# Designing a minibinder for citrate lyase acyl carrier protein

The target is the acyl carrier protein of citrate lyase from Spirochaetota, possibly a single domain of it.

Target sequence: MNIVHEASSGTNESGDARITVSPNPSGGLSLELRGPSVARYGDDIRAAALSTLGSLGVTDATVSITEKGALDATIRARLAAACGRAADVGVTPWEAFK

Starting binder, 72 residues: SKARRILSFLEDMARRRYGKRSPRGQVLLEAAIRLLEEAIRTGNEELERFAIKVGEKVIIYLILEQEAQEAQ

Predicted starting complex, target first:
């Protein structure tokens, strides 16, 4: 999956995350993570994000995550949606079960 | 507990009428809630691990379904 422009998914509401995906001209993955859950769950959130990018075949992207008590599942869903938009492809609900 | 966090989130999704126009989404949401409630009630560790996985997948499904609907 090729990230070709910036796109976002999610909200700043409690329990949610706002995720922005954009091209990384330097290549590889760059991940920025902020939010109240980072101190306790930061490693889990980062792992969930990297796992999701791996499953989508995204190898080059800049990813910014601002979360407000988000579950790993919420991070995975919002990231997948943002990637699909940023790559000009769709991500269907059935992707949840793959 | 992770199971209780997931259950609370699913209950909140239900209150916000996630999947309102999606019979499949409603069935999945109700099933996940019932499964998590049973796991918590019984204290069964194996059931709890399974219920957590199901709950996470249903959360992802419902969010992606909402994203697809909003893209119309």
């Amino acid at each position: 999956m090729n990230i070709v422009h910036e796109a976002s998914s999610g909200t700043n509401e409690s329990g949610d995350a706002r995720i922005t995906v954009s091209p990384n001209p330097s290549g590889g993955l760059s991940l920025e993570l902020r939010g109240p859950s980072v101190a306790r769950y930061g490693d889990d959130i980062r792992a969930a994000a990297l796992s999701t990018l791996g499953s989508l075949g995204v190898t080059d992207a800049t990813v910014s995550i601002t979360e407000k008590g988000a579950l790993d599942a919420t991070i995975r869903a919002r990231l997948a949606a943002a990637c699909g938009r940023a790559a000009d492809v769709g991500v269907t609900p059935w992707e949840a079960f793959k | 507990s992770k199971a209780r966090r997931i259950l609370s989130f699913l209950e909140d999704m239900a209150r916000r009428r996630y999947g309102k126009r999606s019979p499949r989404g409603q069935v999945l949401l109700e099933a996940a809630i019932r499964l998590l409630e049973e796991a918590i009630r019984t204290g069964n560790e194996e059931l709890e691990r399974f219920a957590i996985k199901v709950g996470e997948k249903v959360i992802i499904y419902l969010i992606l379904e909402q994203e697809a609907q909003e893209a119309q």

The site centers on the target helix running from Ala73 to Arg85, flanked by Leu71, the stretch from Ser9 to Asp16, and a tail bearing Trp94 and Phe97. The binder meets it with its first and third helices. All structures and binding changes here are computed, and none has been checked by experiment. Substituted residues always belong to the binder.

## Mutant 1

Q: What happens with isoleucine in place of both Arg5 and Glu65?

A: The mutant is expected to be a weaker binder than the starting design, our first running best. Arg5 lies against the target's Tyr41 and Leu71, whereas the shorter isoleucine only grazes Leu71. Position 65 loses a faint contact.

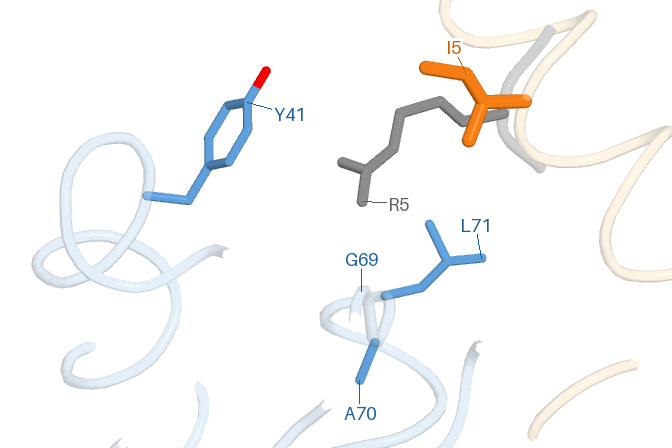
Isoleucine (new, orange) in place of Arg5 (old, gray), with target Tyr41 and Leu71 (blue). Throughout, dashed lines are the polar contacts of just the one model drawn; only those that persist from model to model count as bonds in the text.

## Mutant 2

Q: How about tyrosine in place of Lys57 and arginine in place of Glu67?

A: It scores far below the running best. Tyrosine touches more of the target's tail, but Glu67's salt bridges to target Arg78 and Arg85 vanish. The new positive charge beside Arg85 is probably repelled.

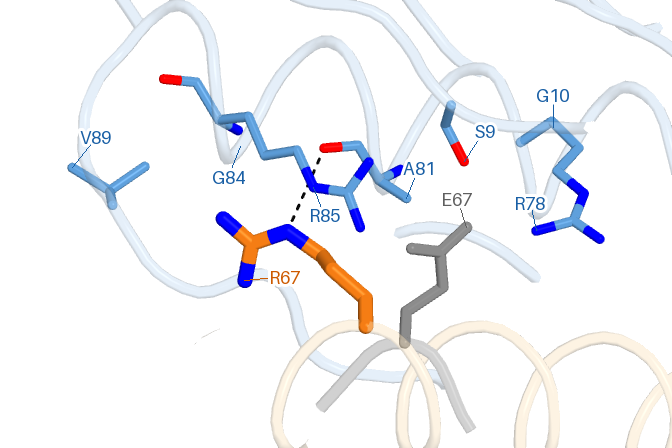
Arginine in place of Glu67, with target Arg78 and Arg85.

## Mutant 3

Q: What follows from tyrosine in place of Arg5 and Phe9, and glutamine in place of Leu64?

A: A large predicted loss. Tyr9 adds hydrogen bonds to target Gly15 and Thr74, but Tyr5 misses Tyr41. Of the largely nonpolar target patch under Leu64, glutamine keeps only Pro93, suggesting that a polar amide suits it poorly.

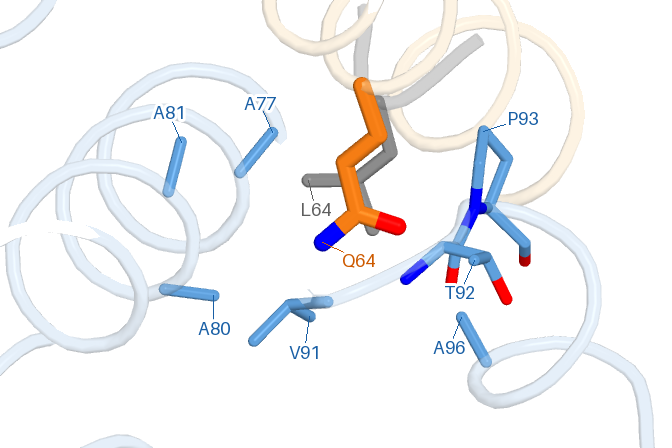
Glutamine in place of Leu64, with target Ala77, Ala81 and Pro93.

## Mutant 4

Q: What of lysine in place of Arg24, alanine in place of Glu56 and threonine in place of Ile60?

A: These are expected to hurt badly. Lys24 reaches target Trp94, but Ala56 hardly meets target Ala73, and Thr60 lets go of Ala73 and Arg76. The smaller side chains probably leave that surface underfilled.

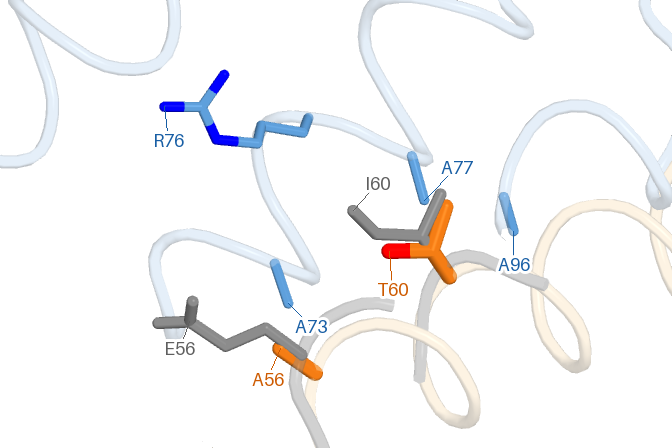
Threonine in place of Ile60 and alanine in place of Glu56, with target Ala73 and Arg76.

## Mutant 5

Q: And arginine in place of Ile60, with histidine in place of Glu67?

A: A much weaker binder is expected. Arg60 puts a charge among target alanines, which offer it no partner. His67 hydrogen-bonds to target Arg85, but the salt bridges are gone.

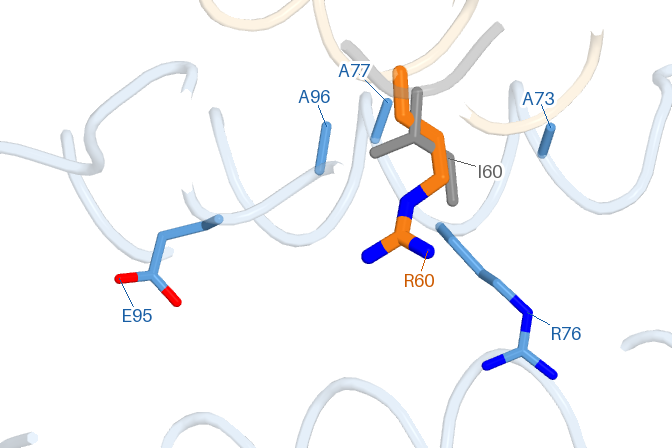
Arginine in place of Ile60, with target Ala73, Ala77 and Ala96.

## Mutant 6

Q: How does the binder fare with alanine in place of Glu56 and tryptophan in place of Lys57?

A: It scores below the running best. Lys57 rests on target Phe97, while tryptophan, for all its size, finds no lasting contact. Ala56 again draws back from target Ala73.

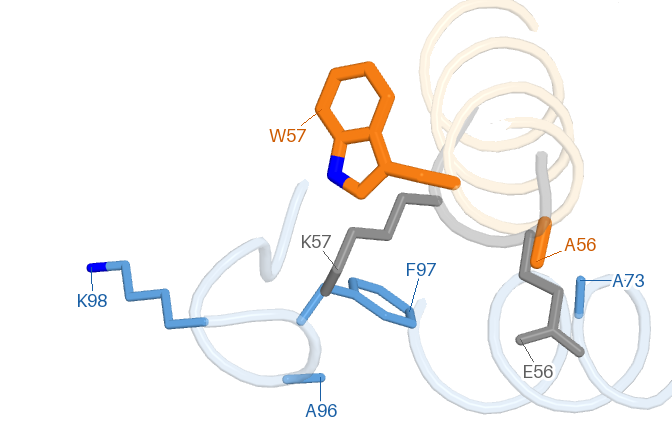
Tryptophan in place of Lys57 and alanine in place of Glu56, with target Ala73 and Phe97.

## Mutant 7

Q: What comes of leucine in place of Phe9 and alanine in place of Glu67?

A: The pair is predicted to be harmless, though no improvement. Leucine keeps the contact with target Leu71. Ala67 gives up the salt bridges, but its backbone hydrogen-bonds to target Arg85. That and new bonds from binder Lys2 and Arg16 may compensate.

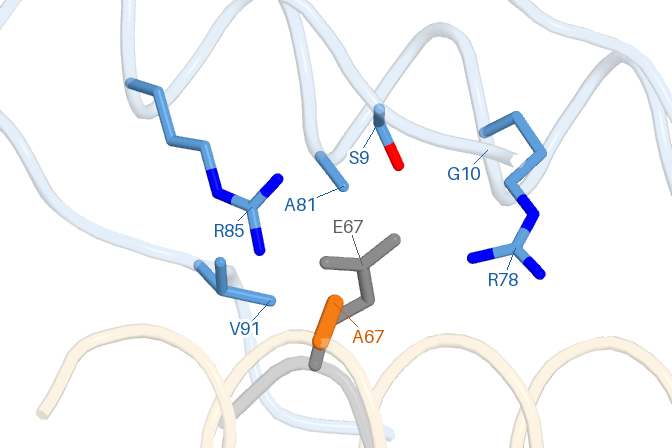
Alanine in place of Glu67, with target Arg78, Arg85 and Val91.

## Mutant 8

Q: What about valine in place of Arg5 and alanine in place of Arg16?

A: The prediction is about level. Valine loses target Tyr41 and only brushes Leu71, while position 16 sheds faint contacts. Arg5's contacts therefore seem dispensable here, which cautions against blaming them alone for mutant 1.

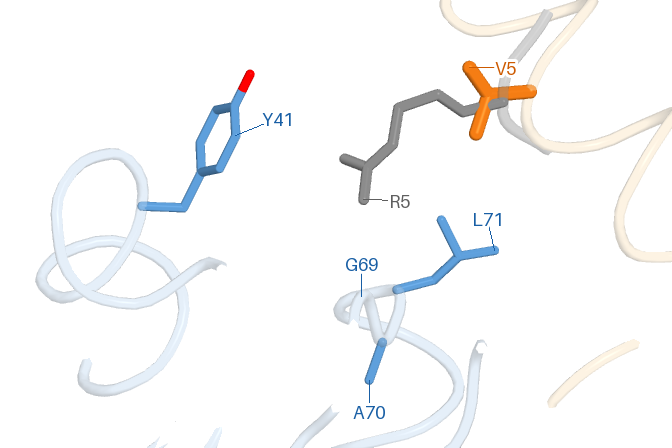
Valine in place of Arg5, with target Tyr41 and Leu71.

## Mutant 9

Q: What results from leucine in place of Tyr61, threonine in place of Gln66 and valine in place of Glu67?

A: A predicted loss. Position 61 trades target Pro93 and Phe97 for Trp94, and Thr66 loses a slight touch on target Arg78. Val67 keeps only target Ala81, without the backbone bond that alanine makes.

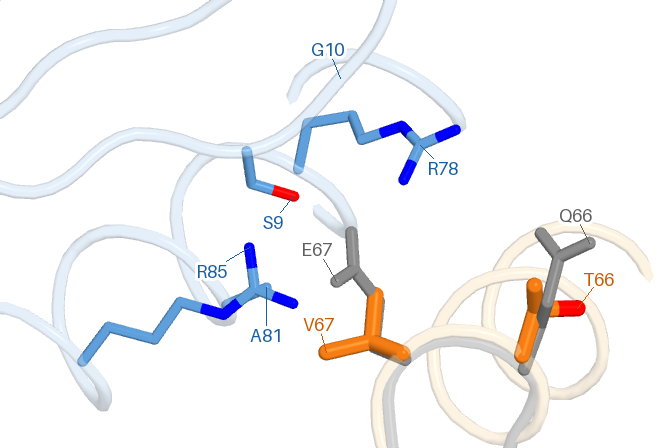
Valine in place of Glu67 and threonine in place of Gln66, with target Arg78 and Ala81.

## Mutant 10

Q: What is the effect of leucine in place of Ile59 and tyrosine in place of Glu65?

A: They are predicted to be harmful. Leucine still meets target Ala73, and tyrosine has no stable partner. Binder Glu56 now sits near the like-charged target Asp72, but the contacts explain little else.

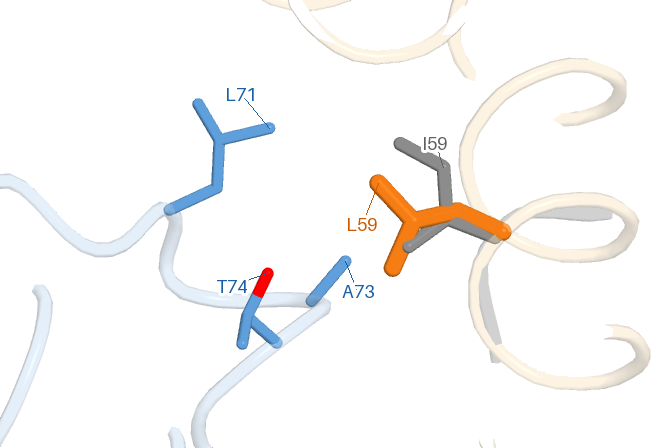
Leucine in place of Ile59, with target Ala73.

## Mutant 11

Q: What about alanine in place of Arg5, leucine in place of Ile60 and arginine in place of Glu67?

A: The mutant scores far below the running best. It cannot be placed reliably on the target, so no contacts can be read. Repulsion at position 67 is plausible but unproven.

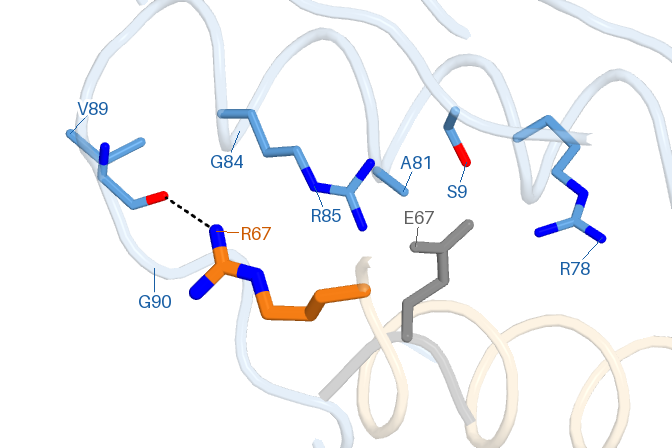
Arginine in place of Glu67, with target Arg78 and Arg85.

## Mutant 12

Q: What happens with leucine in place of Arg16 and arginine in place of Lys57?

A: Little change is predicted. Neither new side chain holds on to the target, so Lys57's contact with target Phe97 appears to matter little.

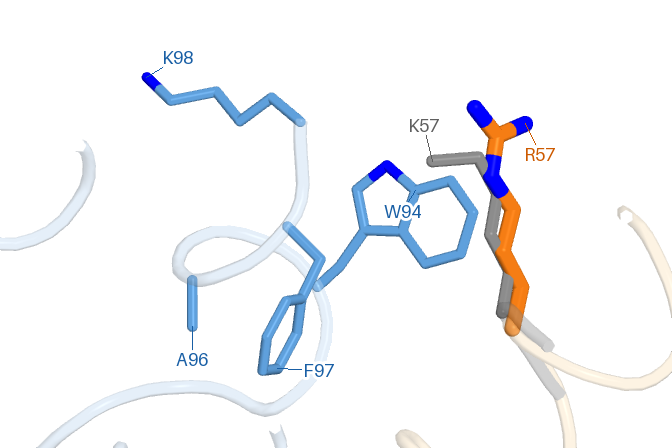
Arginine in place of Lys57, with target Phe97.

## Mutant 13

Q: How about arginine in place of Phe9 and phenylalanine in place of Tyr61?

A: A predicted gain, and this becomes the running best. Arg9 keeps target Leu71 and hydrogen-bonds to the backbone of Gly15, suiting a spot both greasy and polar. Phe61 moves from target Pro93 and Phe97 to Trp94, and binder Leu64 now lies against Trp94 and Phe97. Either substitution could be responsible.

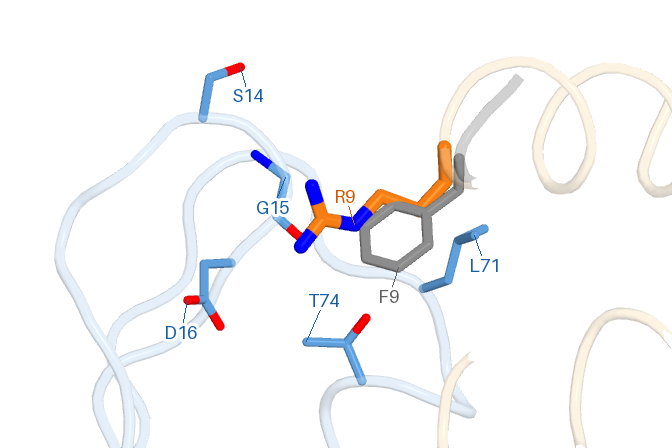
Arginine in place of Phe9, with target Gly15 and Leu71.

## Mutant 14

Q: What follows from histidine in place of Arg9 and glutamate in place of Arg24?

A: They are expected to hurt, compared with mutant 13. Histidine still touches target Gly15 and Leu71 but lacks the backbone hydrogen bond, perhaps for want of reach. Position 24 loses its slight contact with target Trp94.

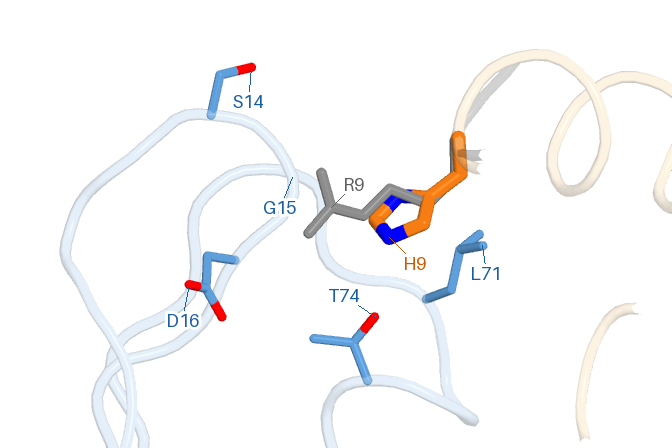
Histidine in place of Arg9, with target Gly15 and Leu71.

## Mutant 15

Q: And methionine in place of Phe61, with isoleucine in place of Gln66?

A: The mutant scores about even with the running best. Methionine also leans on target Trp94, so a ring seems unnecessary there. Position 66 loses only a glancing contact with target Arg78.

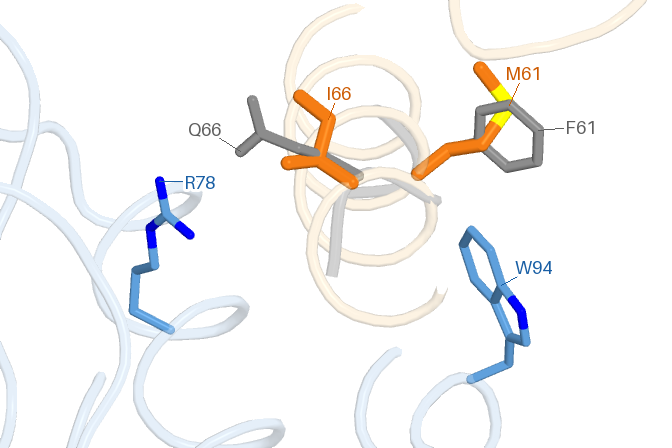
Methionine in place of Phe61 and isoleucine in place of Gln66, with target Trp94 and Arg78.

## Mutant 16

Q: What of glutamine in place of Arg5 and valine in place of Ile60?

A: A weaker binder is expected. Glutamine only skims target Tyr41 and Leu71. Valine keeps target Ala73, Ala77 and Phe97, but with one carbon fewer it may fill the space less well.

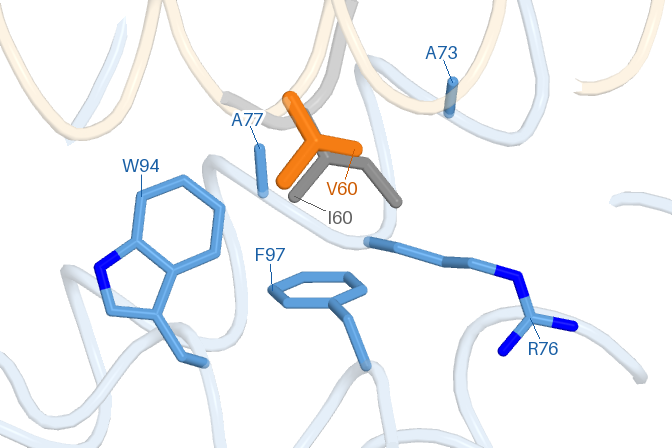
Valine in place of Ile60, with target Ala73, Ala77 and Phe97.

## Mutant 17

Q: What comes of glutamate in place of Lys2, aspartate in place of Phe61 and isoleucine in place of Leu64?

A: The predicted loss is large. Both Asp61 and Ile64 lose target Trp94, and Ile64 also leaves Ala77, probably weakening the nonpolar core. Glu2 drops a faint contact with target Asp72, and binder Arg9 loses its hydrogen bond.

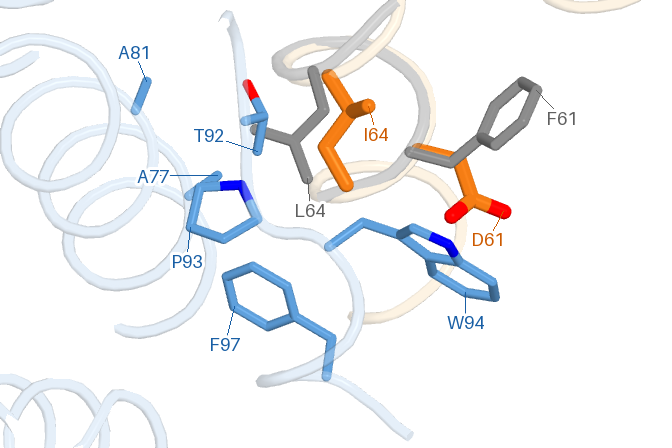
Isoleucine in place of Leu64 and aspartate in place of Phe61, with target Ala77 and Trp94.

## Mutant 18

Q: What about phenylalanine in place of Tyr18 and Glu56, and asparagine in place of Leu64?

A: These are predicted to be very harmful. Phe56 adds target Asp72, while Phe18 loses marginal contacts. Polar Asn64 scarcely reaches target Ala77, Trp94 and Phe97, the likeliest cause.

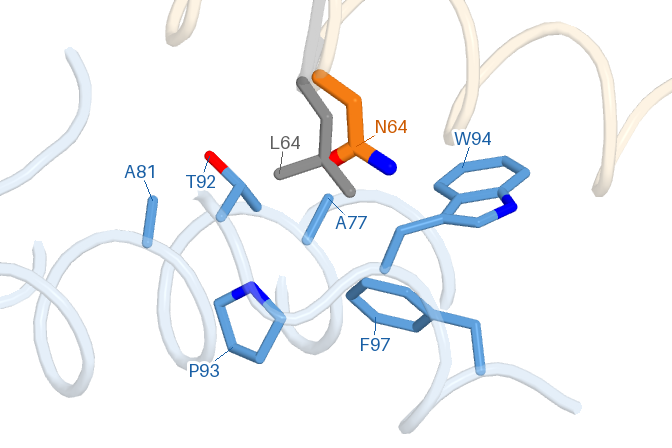
Asparagine in place of Leu64, with target Ala77, Trp94 and Phe97.

## Mutant 19

Q: What results from threonine in place of Ile63, alanine in place of Glu67 and glutamate in place of Ala68?

A: The mutant is expected to be a stronger binder and becomes the running best. Thr63 keeps target Ala77 and Arg78 but loses Thr74. Ala67 swaps its salt bridges for a backbone bond to target Arg85, which Glu68 brushes. Binder Glu70 now pairs with target Arg78, perhaps taking over from Glu67, while binder Arg9 loses its bond to Gly15. No single substitution can be credited.

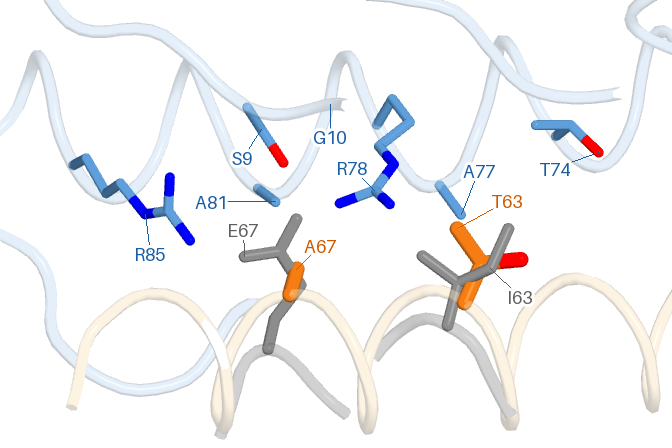
Alanine in place of Glu67 and threonine in place of Ile63, with target Ala77, Arg78 and Arg85.

## What the target wants

Mutant 19, which carries forward mutant 13's substitutions, is the best overall. It scores far above the start, with a confidently predicted interface.

Final sequence: SKARRILSRLEDMARRRYGKRSPRGQVLLEAAIRLLEEAIRTGNEELERFAIKVGEKVIIFLTLEQAEQEAQ

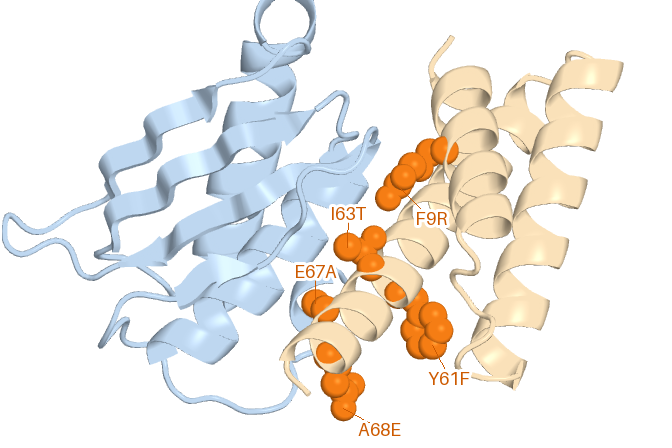
The final complex, target pale blue and binder pale orange, with side chains changed from the start as orange spheres.

The predictions favor a nonpolar core on the binder's third helix: Ile60 and Leu64 over target Ala77 and Phe97, and phenylalanine or methionine at 61 against target Trp94. Every mutant altering Ile60 or Leu64 scores lower, even with similar side chains, though always alongside other substitutions.

Around this core, they favor keeping Glu56 and Ile59 on target Ala73, and a long arginine at 9 beside target Gly15 and Leu71. Target Arg78 and Arg85 seem best met by an acid at 67, or by alanine there with Thr63, Glu68 and Glu70. Binder positions 5, 16, 57 and 66 tolerate some change.

The predictions argue against polar or charged side chains at 60 and 64, aspartate at 61, and arginine at 67 facing the target's own arginines.